Interviewer: The target is guanosine-3',5'-bis(diphosphate) 3'-pyrophosphohydrolase MESH1: MSSDAVLLLETVNFAAEKHRNQRRKDPDKTPYINHPIGVARILSHEGGVTDIQVLQAALLHDTVEDTDTSPAELEEKFGSVVAGIVQEVTDDKSLPKQERKRQQVEHAPHCSHQAKLVKLADKLYNLRDLNRCTPTGQDL

The starting nanobody, numbered sequentially along its chain, is: QLQLVESGGGLVQAGGSMRLSCAASRNIDFYYLGWHRQAPGKQRELVAKIGFTSATYADSVKGRFTISRDNTKNTVYLQMNSLKVEDTAVYYCAAGFYSSPWDYWGQGTQVTVSS

The two are predicted to dock like this:
């Protein structure tokens, strides 16, 4: 038995370890873990989201895309709902860009409500972060 | 594009066994995988689905069919045992997402079970 606070701490600890050497592209080289924490916080604080699985997915949403984390590892540790939400919000970068866009368009009307929440919070966080500071100059 | 190609279908006697294979053109680690079938005059139905670690089955095939995946070979399998005449159908391999219709489909392979 685990309380929501314990589940969230376990989840953020996992994400922090996976992202430990990763930085945002801003001039301050902000630790990457701030991003998934910020996305989850948008959902809970501004969106009133209390669904623990949505908050866990927000914390984990870049682990498969950006780290050596496999979808199997997420399912094993956090269950199929959390892993499925993360799958729905992760691009398959083994595909060409055109196929990735086609996949996004065809999946969007069938995307779970839970995954839509994470996607929206992720976009909002990123738009706000661009207003806060510009990515490092080599990327512009 | 992810391409799926089924093999292993054919004619088998009732009570027999058959294994279907589905070769993917790219890495399958990222996808849910499944087998569907369509019998003559019927709608396509999900037979078996495998996520990243676990599988589920249609009631009509539980205990007789086993879905498995070998991510190192980009291949998904359907082991069919104790086959019945009502298992006769075209079997399709599919790949997709947790909560979505399947994005990618194979061309199908015919399985015919004779009495």
């Amino acid at each position: 038995m685990s309380s929501d606070a314990v589940l969230l701490l376990e989840t953020v600890n996992f994400a922090a370890e996976k992202h430990r050497n990763q930085r945002r592209k801003d001039p301050d080289k902000t630790p990457y873990i701030n991003h998934p924490i910020g996305v989850a916080r948008i959902l809970s604080h501004e969106g009133g989201v209390t669904d623990i699985q949505v908050l866990q997915a927000a914390l984990l949403h870049d682990t498969v895309e950006d780290t050596d984390t496999s979808p199997a590892e997420l399912e094993e540790k956090f269950g199929s709902v959390v892993a499925g939400i993360v799958q729905e919000v992760t691009d398959d970068k083994s595909l060409p860009k055109q196929e990735r866009k086609r996949q996004q368009v065809e999946h969007a009307p069938h995307c779970s409500h839970q995954a839509k929440l994470v996607k929206l919070a992720d976009k909002l966080y990123n738009l706000r972060d661009l207003n806060r500071c510009t990515p490092t100059g080599q990327d512009l | 594009q992810l391409q799926l190609v089924e093999s292993g279908g054919g004619l088998v006697q009732a009570g027999g066994s058959m294994r279907l294979s589905c070769a993917a053109s790219r890495n399958i680690d990222f996808y849910y995988l499944g087998w569907h079938r369509q019998a003559p005059g019927k709608q396509r139905e999900l037979v078996a689905k495998i996520g990243f670690t676990s599988a589920t089955y249609a009631d009509s095939v539980k205990g007789r069919f086993t879905i498995s995946r070998d991510n190192t070979k980009n291949t998904v399998y359907l082991q069919m045992n104790s086959l019945k005449v009502e298992d006769t159908a075209v079997y399709y391999c599919a790949a997709g997402f947790y909560s979505s219709p399947w994005d990618y489909w194979g061309q199908g392979t015919q399985v015919t079970v004779s009495s």

Designer: None of these binders has been made or assayed; all structures and effects on binding are predictions.

Interviewer: What does Y98M do in the binder's CDR3?

Designer: Tyr98 rests against the target's Val81 and Gly84, and its backbone hydrogen-bonds to Gln87. Methionine is expected to hurt badly. No reliable pose emerges, so this arrangement may depend on the ring.

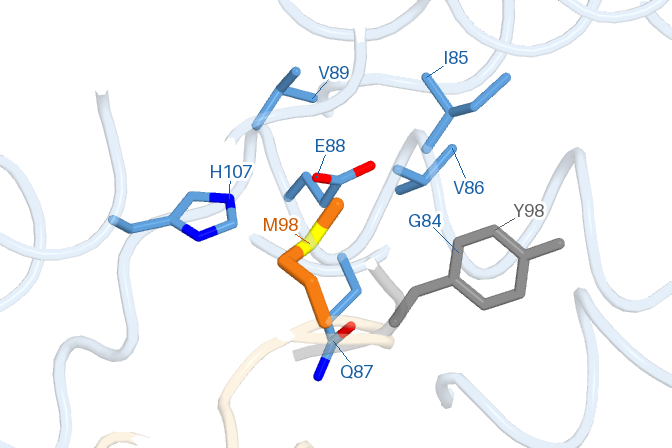
Y98M overlaid on the earlier pose, with the old side chain gray, the new one orange, and target residues, including Gly84 and Gln87, blue. Throughout, dashed lines are the polar contacts of just the one model drawn; the discussion ignores those that don't recur across predictions.

Interviewer: And Y31L, in CDR1?

Designer: Tyr31 lies against target Asp92, hydrogen-bonding to it and to Gln103. Predicted affinity falls steeply. The mutant's placement is uncertain, but leucine has no hydroxyl for those bonds, a plausible cause.

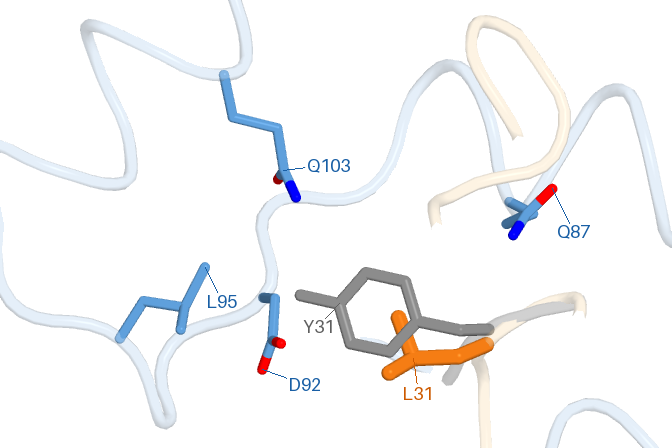
Y31L overlaid on the earlier pose, near target Asp92 and Gln103.

Interviewer: What about D103S, in CDR3?

Designer: The binder's Asp103 only grazes the target's Gln103. Serine ranks far lower and yields no dependable pose, which so faint a contact doesn't explain.

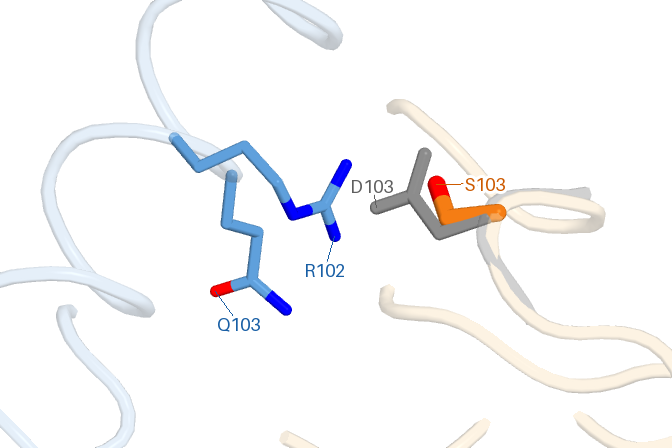
D103S overlaid on the earlier pose, near target Arg102 and Gln103.

Interviewer: How does F97T fare in the same loop?

Designer: Phe97 nestles against the target's Gln87, Glu88, Gln103 and His107. The predicted effect is strongly negative, with no convincing bound arrangement. Threonine is probably too small to cover that surface.

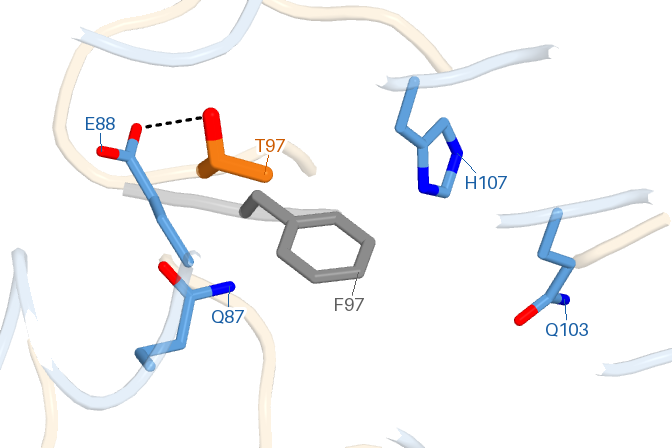
F97T beside target Gln87, Glu88, Gln103 and His107.

Interviewer: What happens with T53I, in CDR2?

Designer: Thr53 touches target Ala72 and hydrogen-bonds to Glu75 through both backbone and side chain. Isoleucine is expected to help, and this mutant becomes the working design. It keeps the backbone bond and lies against Ala72, Glu75 and Glu76, while the binder's Ser54 gains backbone and side-chain bonds to Glu75. The loop seems to cover more of the helix while a neighbor takes over the polar role.

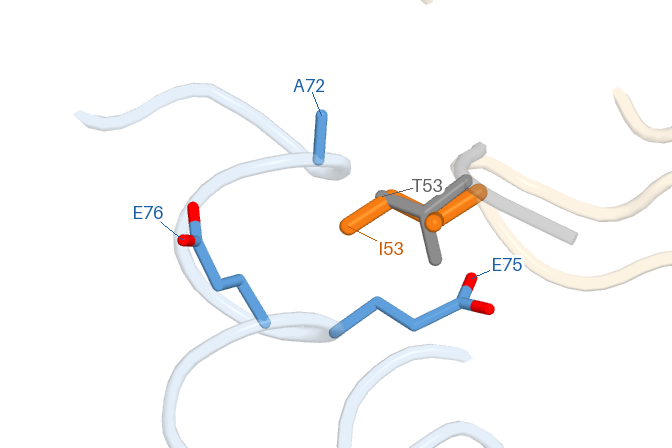
T53I beside target Ala72, Glu75 and Glu76.

Interviewer: And F52Y, next door?

Designer: Phe52 sits among the target's Pro71, Ala72, Glu75, Ala83 and Gln87, its backbone bonded to Glu75. Tyrosine is predicted to destabilize the complex severely. There is no trustworthy pose, but the site may lack room or a partner for the added hydroxyl.

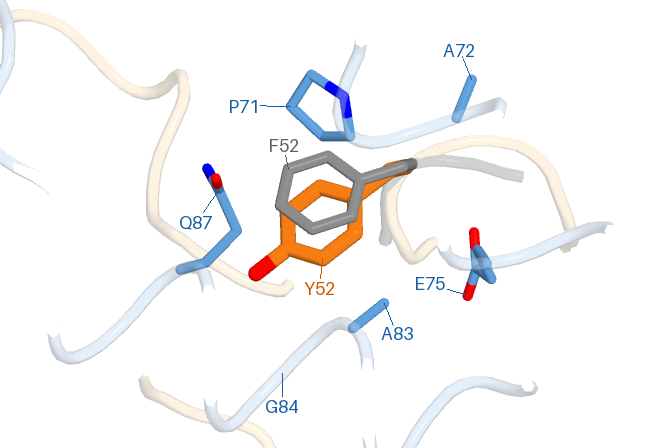
F52Y among target Pro71, Ala72, Glu75, Ala83 and Gln87.

Interviewer: What does F97W do?

Designer: In the working design, Phe97 contacts the target's Gln87, Gln103 and His107. Predicted affinity rises, and tryptophan is carried forward. The pose shifts: Trp97 lies along Gln87, Thr90, Asp91 and Asp92, hydrogen-bonding to Thr90's backbone and, through its own backbone, to Gln87. The larger ring, with an NH that phenylalanine lacks, probably suits this target loop.

Elsewhere, the binder's Tyr98, Pro101 and Asp103 gain contacts with target His107. Its Tyr31 gives up packing against Asp92 and its bond to Gln103, and its Tyr32 leaves Gln87.

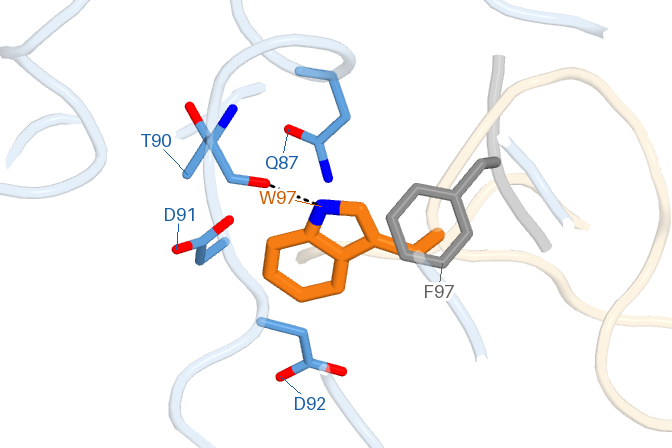
F97W, with the old binder overlaid on the new pose, near target Gln87, Thr90, Asp91 and Asp92.

Interviewer: How does Y98M fare on this working design?

Designer: Tyr98 now leans on the target's Gln87, Glu88 and His107. Methionine is predicted to stabilize the complex and is kept. Met98 fits against Glu88, His107 and His110. The same substitution ranks far lower on the starting design, so the shifted pose has probably brought it to a surface that favors a flexible side chain.

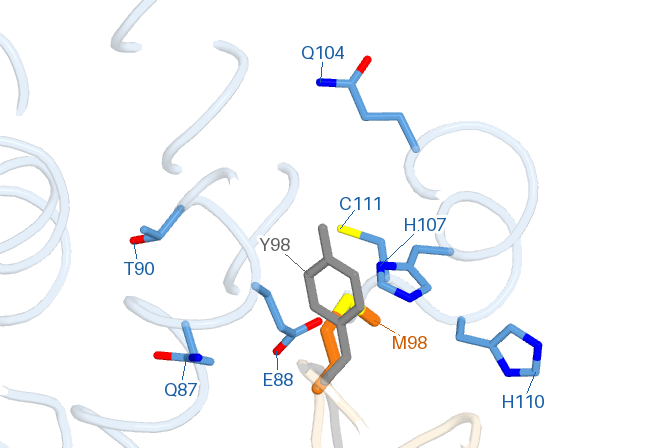
Y98M beside target Gln87, Glu88, His107 and His110.

Interviewer: What about R26M, in CDR1?

Designer: Arg26 hydrogen-bonds to target Ser94. The predicted effect is roughly neutral, so arginine stays. Methionine makes no lasting contact with the target, suggesting that the bond contributes little.

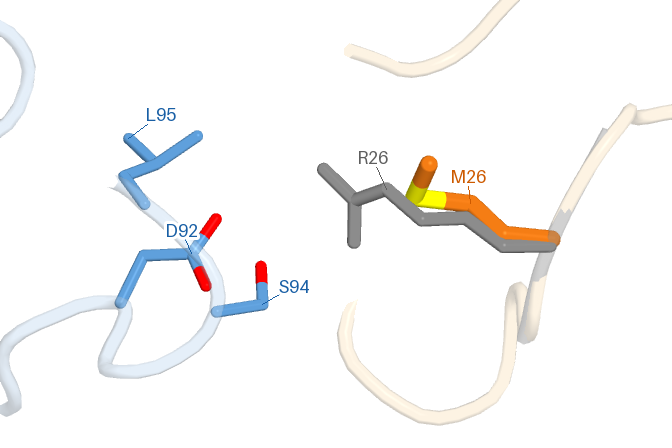
R26M near target Asp92, Ser94 and Leu95.

Interviewer: And S100Y, in CDR3?

Designer: Ser100 hydrogen-bonds to target His110. The mutant ranks about level, and serine is retained. Tyrosine rests against that histidine instead, perhaps an even trade of a bond for packing.

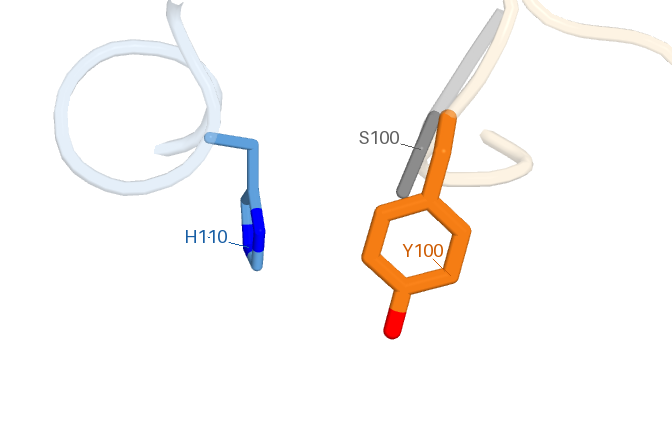
S100Y beside target His110.

Interviewer: What happens with F52Q?

Designer: Phe52 now touches the target's Pro71, Ala72, Glu75 and Gln87. Predicted affinity falls sharply. Glutamine keeps the backbone bond to Glu75 but loses Gln87. The binder's Ser54 also loses its side-chain bond to Glu75, though Ile53 picks up target Glu76. A flexible amide probably fills this site poorly.

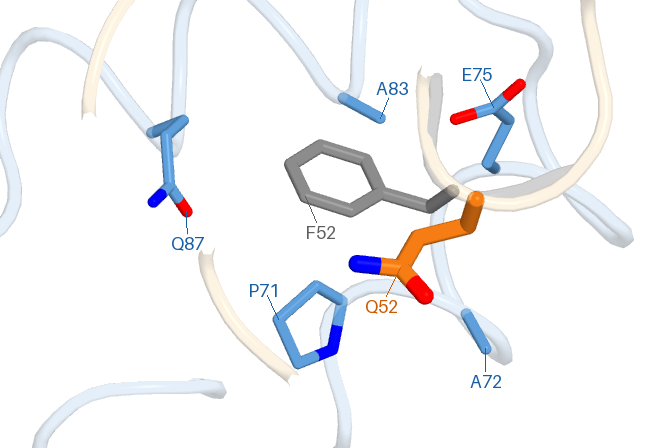
F52Q among target Pro71, Ala72, Glu75 and Gln87.

Interviewer: And F52H?

Designer: It replaces the same phenyl ring, lodged between target Pro71 and Gln87, and is expected to hurt greatly. Histidine keeps Pro71, Ala72 and the backbone bond, but no longer packs against Glu75 or Gln87; binder Ile53 again reaches Glu76. A smaller, more polar ring appears insufficient.

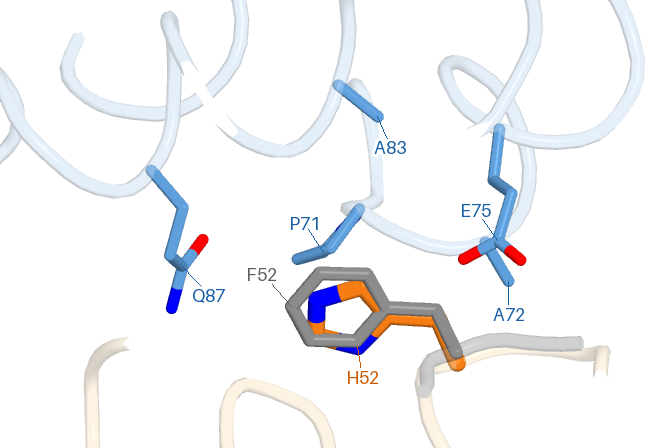
F52H among target Pro71, Ala72, Glu75 and Gln87.

Interviewer: What about F52N?

Designer: Phe52 starts with those same contacts, and the mutant ranks far lower. Asparagine retains only target Ala72 and the backbone bond to Glu75, with binder Ile53 adding Glu76. Taken with tyrosine, these substitutions suggest that the site needs both phenylalanine's shape and its nonpolar character.

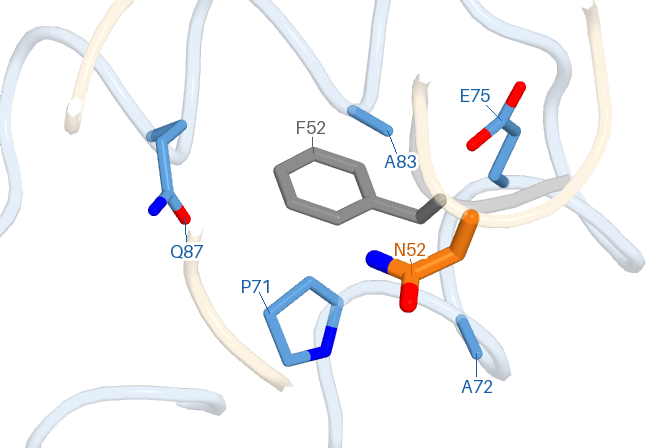
F52N among target Pro71, Ala72, Glu75 and Gln87.

Interviewer: How does W97R fare?

Designer: Trp97 covers the target's Gln87 and Thr90 through Asp92, bonding to the backbones of Gln87 and Thr90. Arginine is predicted to destabilize the complex markedly. It bonds to the backbones of Glu88 and Thr90 and touches Gln87 and His107, but the packing along the loop is gone. Hydrogen bonds apparently cannot replace a broad aromatic face.

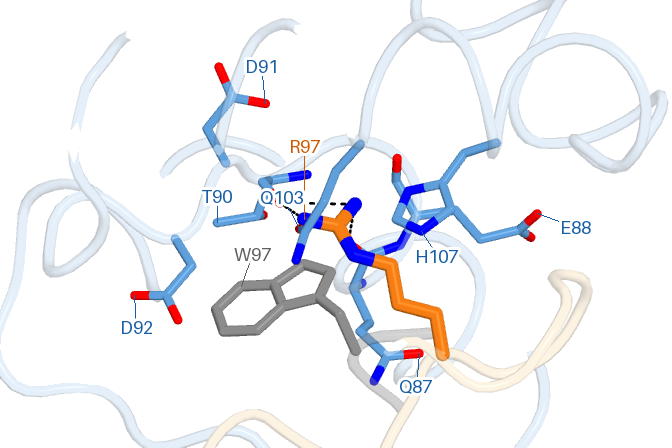
W97R beside target Gln87, Glu88, Thr90, Asp92 and His107.

Interviewer: And S100L?

Designer: This removes the serine hydroxyl that bonds to target His110. Predicted affinity is essentially unchanged, so serine stays. Leucine only brushes the histidine, which suggests that the bond is dispensable.

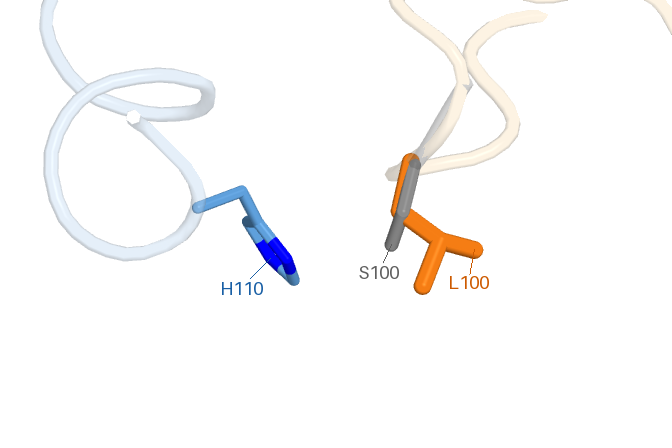
S100L beside target His110.

Interviewer: Which design ranks highest overall?

Designer: The one carrying T53I, F97W and Y98M. It ranks far above the start, and its interface is confidently predicted: QLQLVESGGGLVQAGGSMRLSCAASRNIDFYYLGWHRQAPGKQRELVAKIGFISATYADSVKGRFTISRDNTKNTVYLQMNSLKVEDTAVYYCAAGWMSSPWDYWGQGTQVTVSS

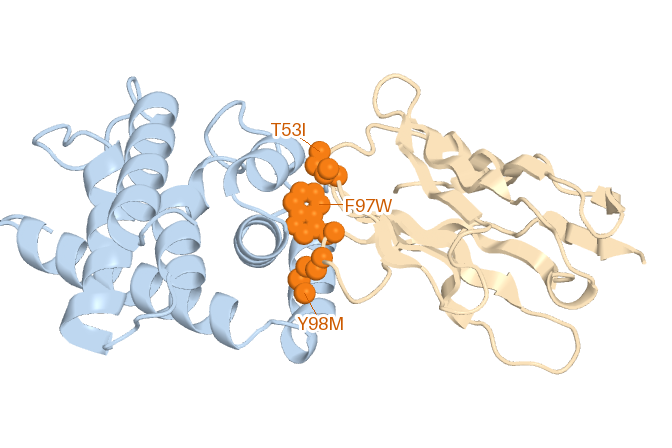
The final complex, with the target pale blue, the binder pale orange, and T53I, F97W and Y98M as orange spheres.

Interviewer: What does this target want from a binder?

Designer: The predictions favor two aromatic anchors on the binder: Phe52 against the helical surface around target Pro71 and Gln87, and Trp97 along the target loop from Thr90 to Asp92. They also favor hydrophobic Ile53 beside a Ser54 that bonds to target Glu75 and, once Trp97 is present, flexible Met98 against target His107 and His110.

Binder positions 26 and 100 tolerate the substitutions tried. Its Tyr31 and Asp103 look worth keeping, though their mutants are compared only with the starting design. The predictions argue against more polar residues at 52, even tyrosine, and against trading the ring at 97 for a small or charged side chain.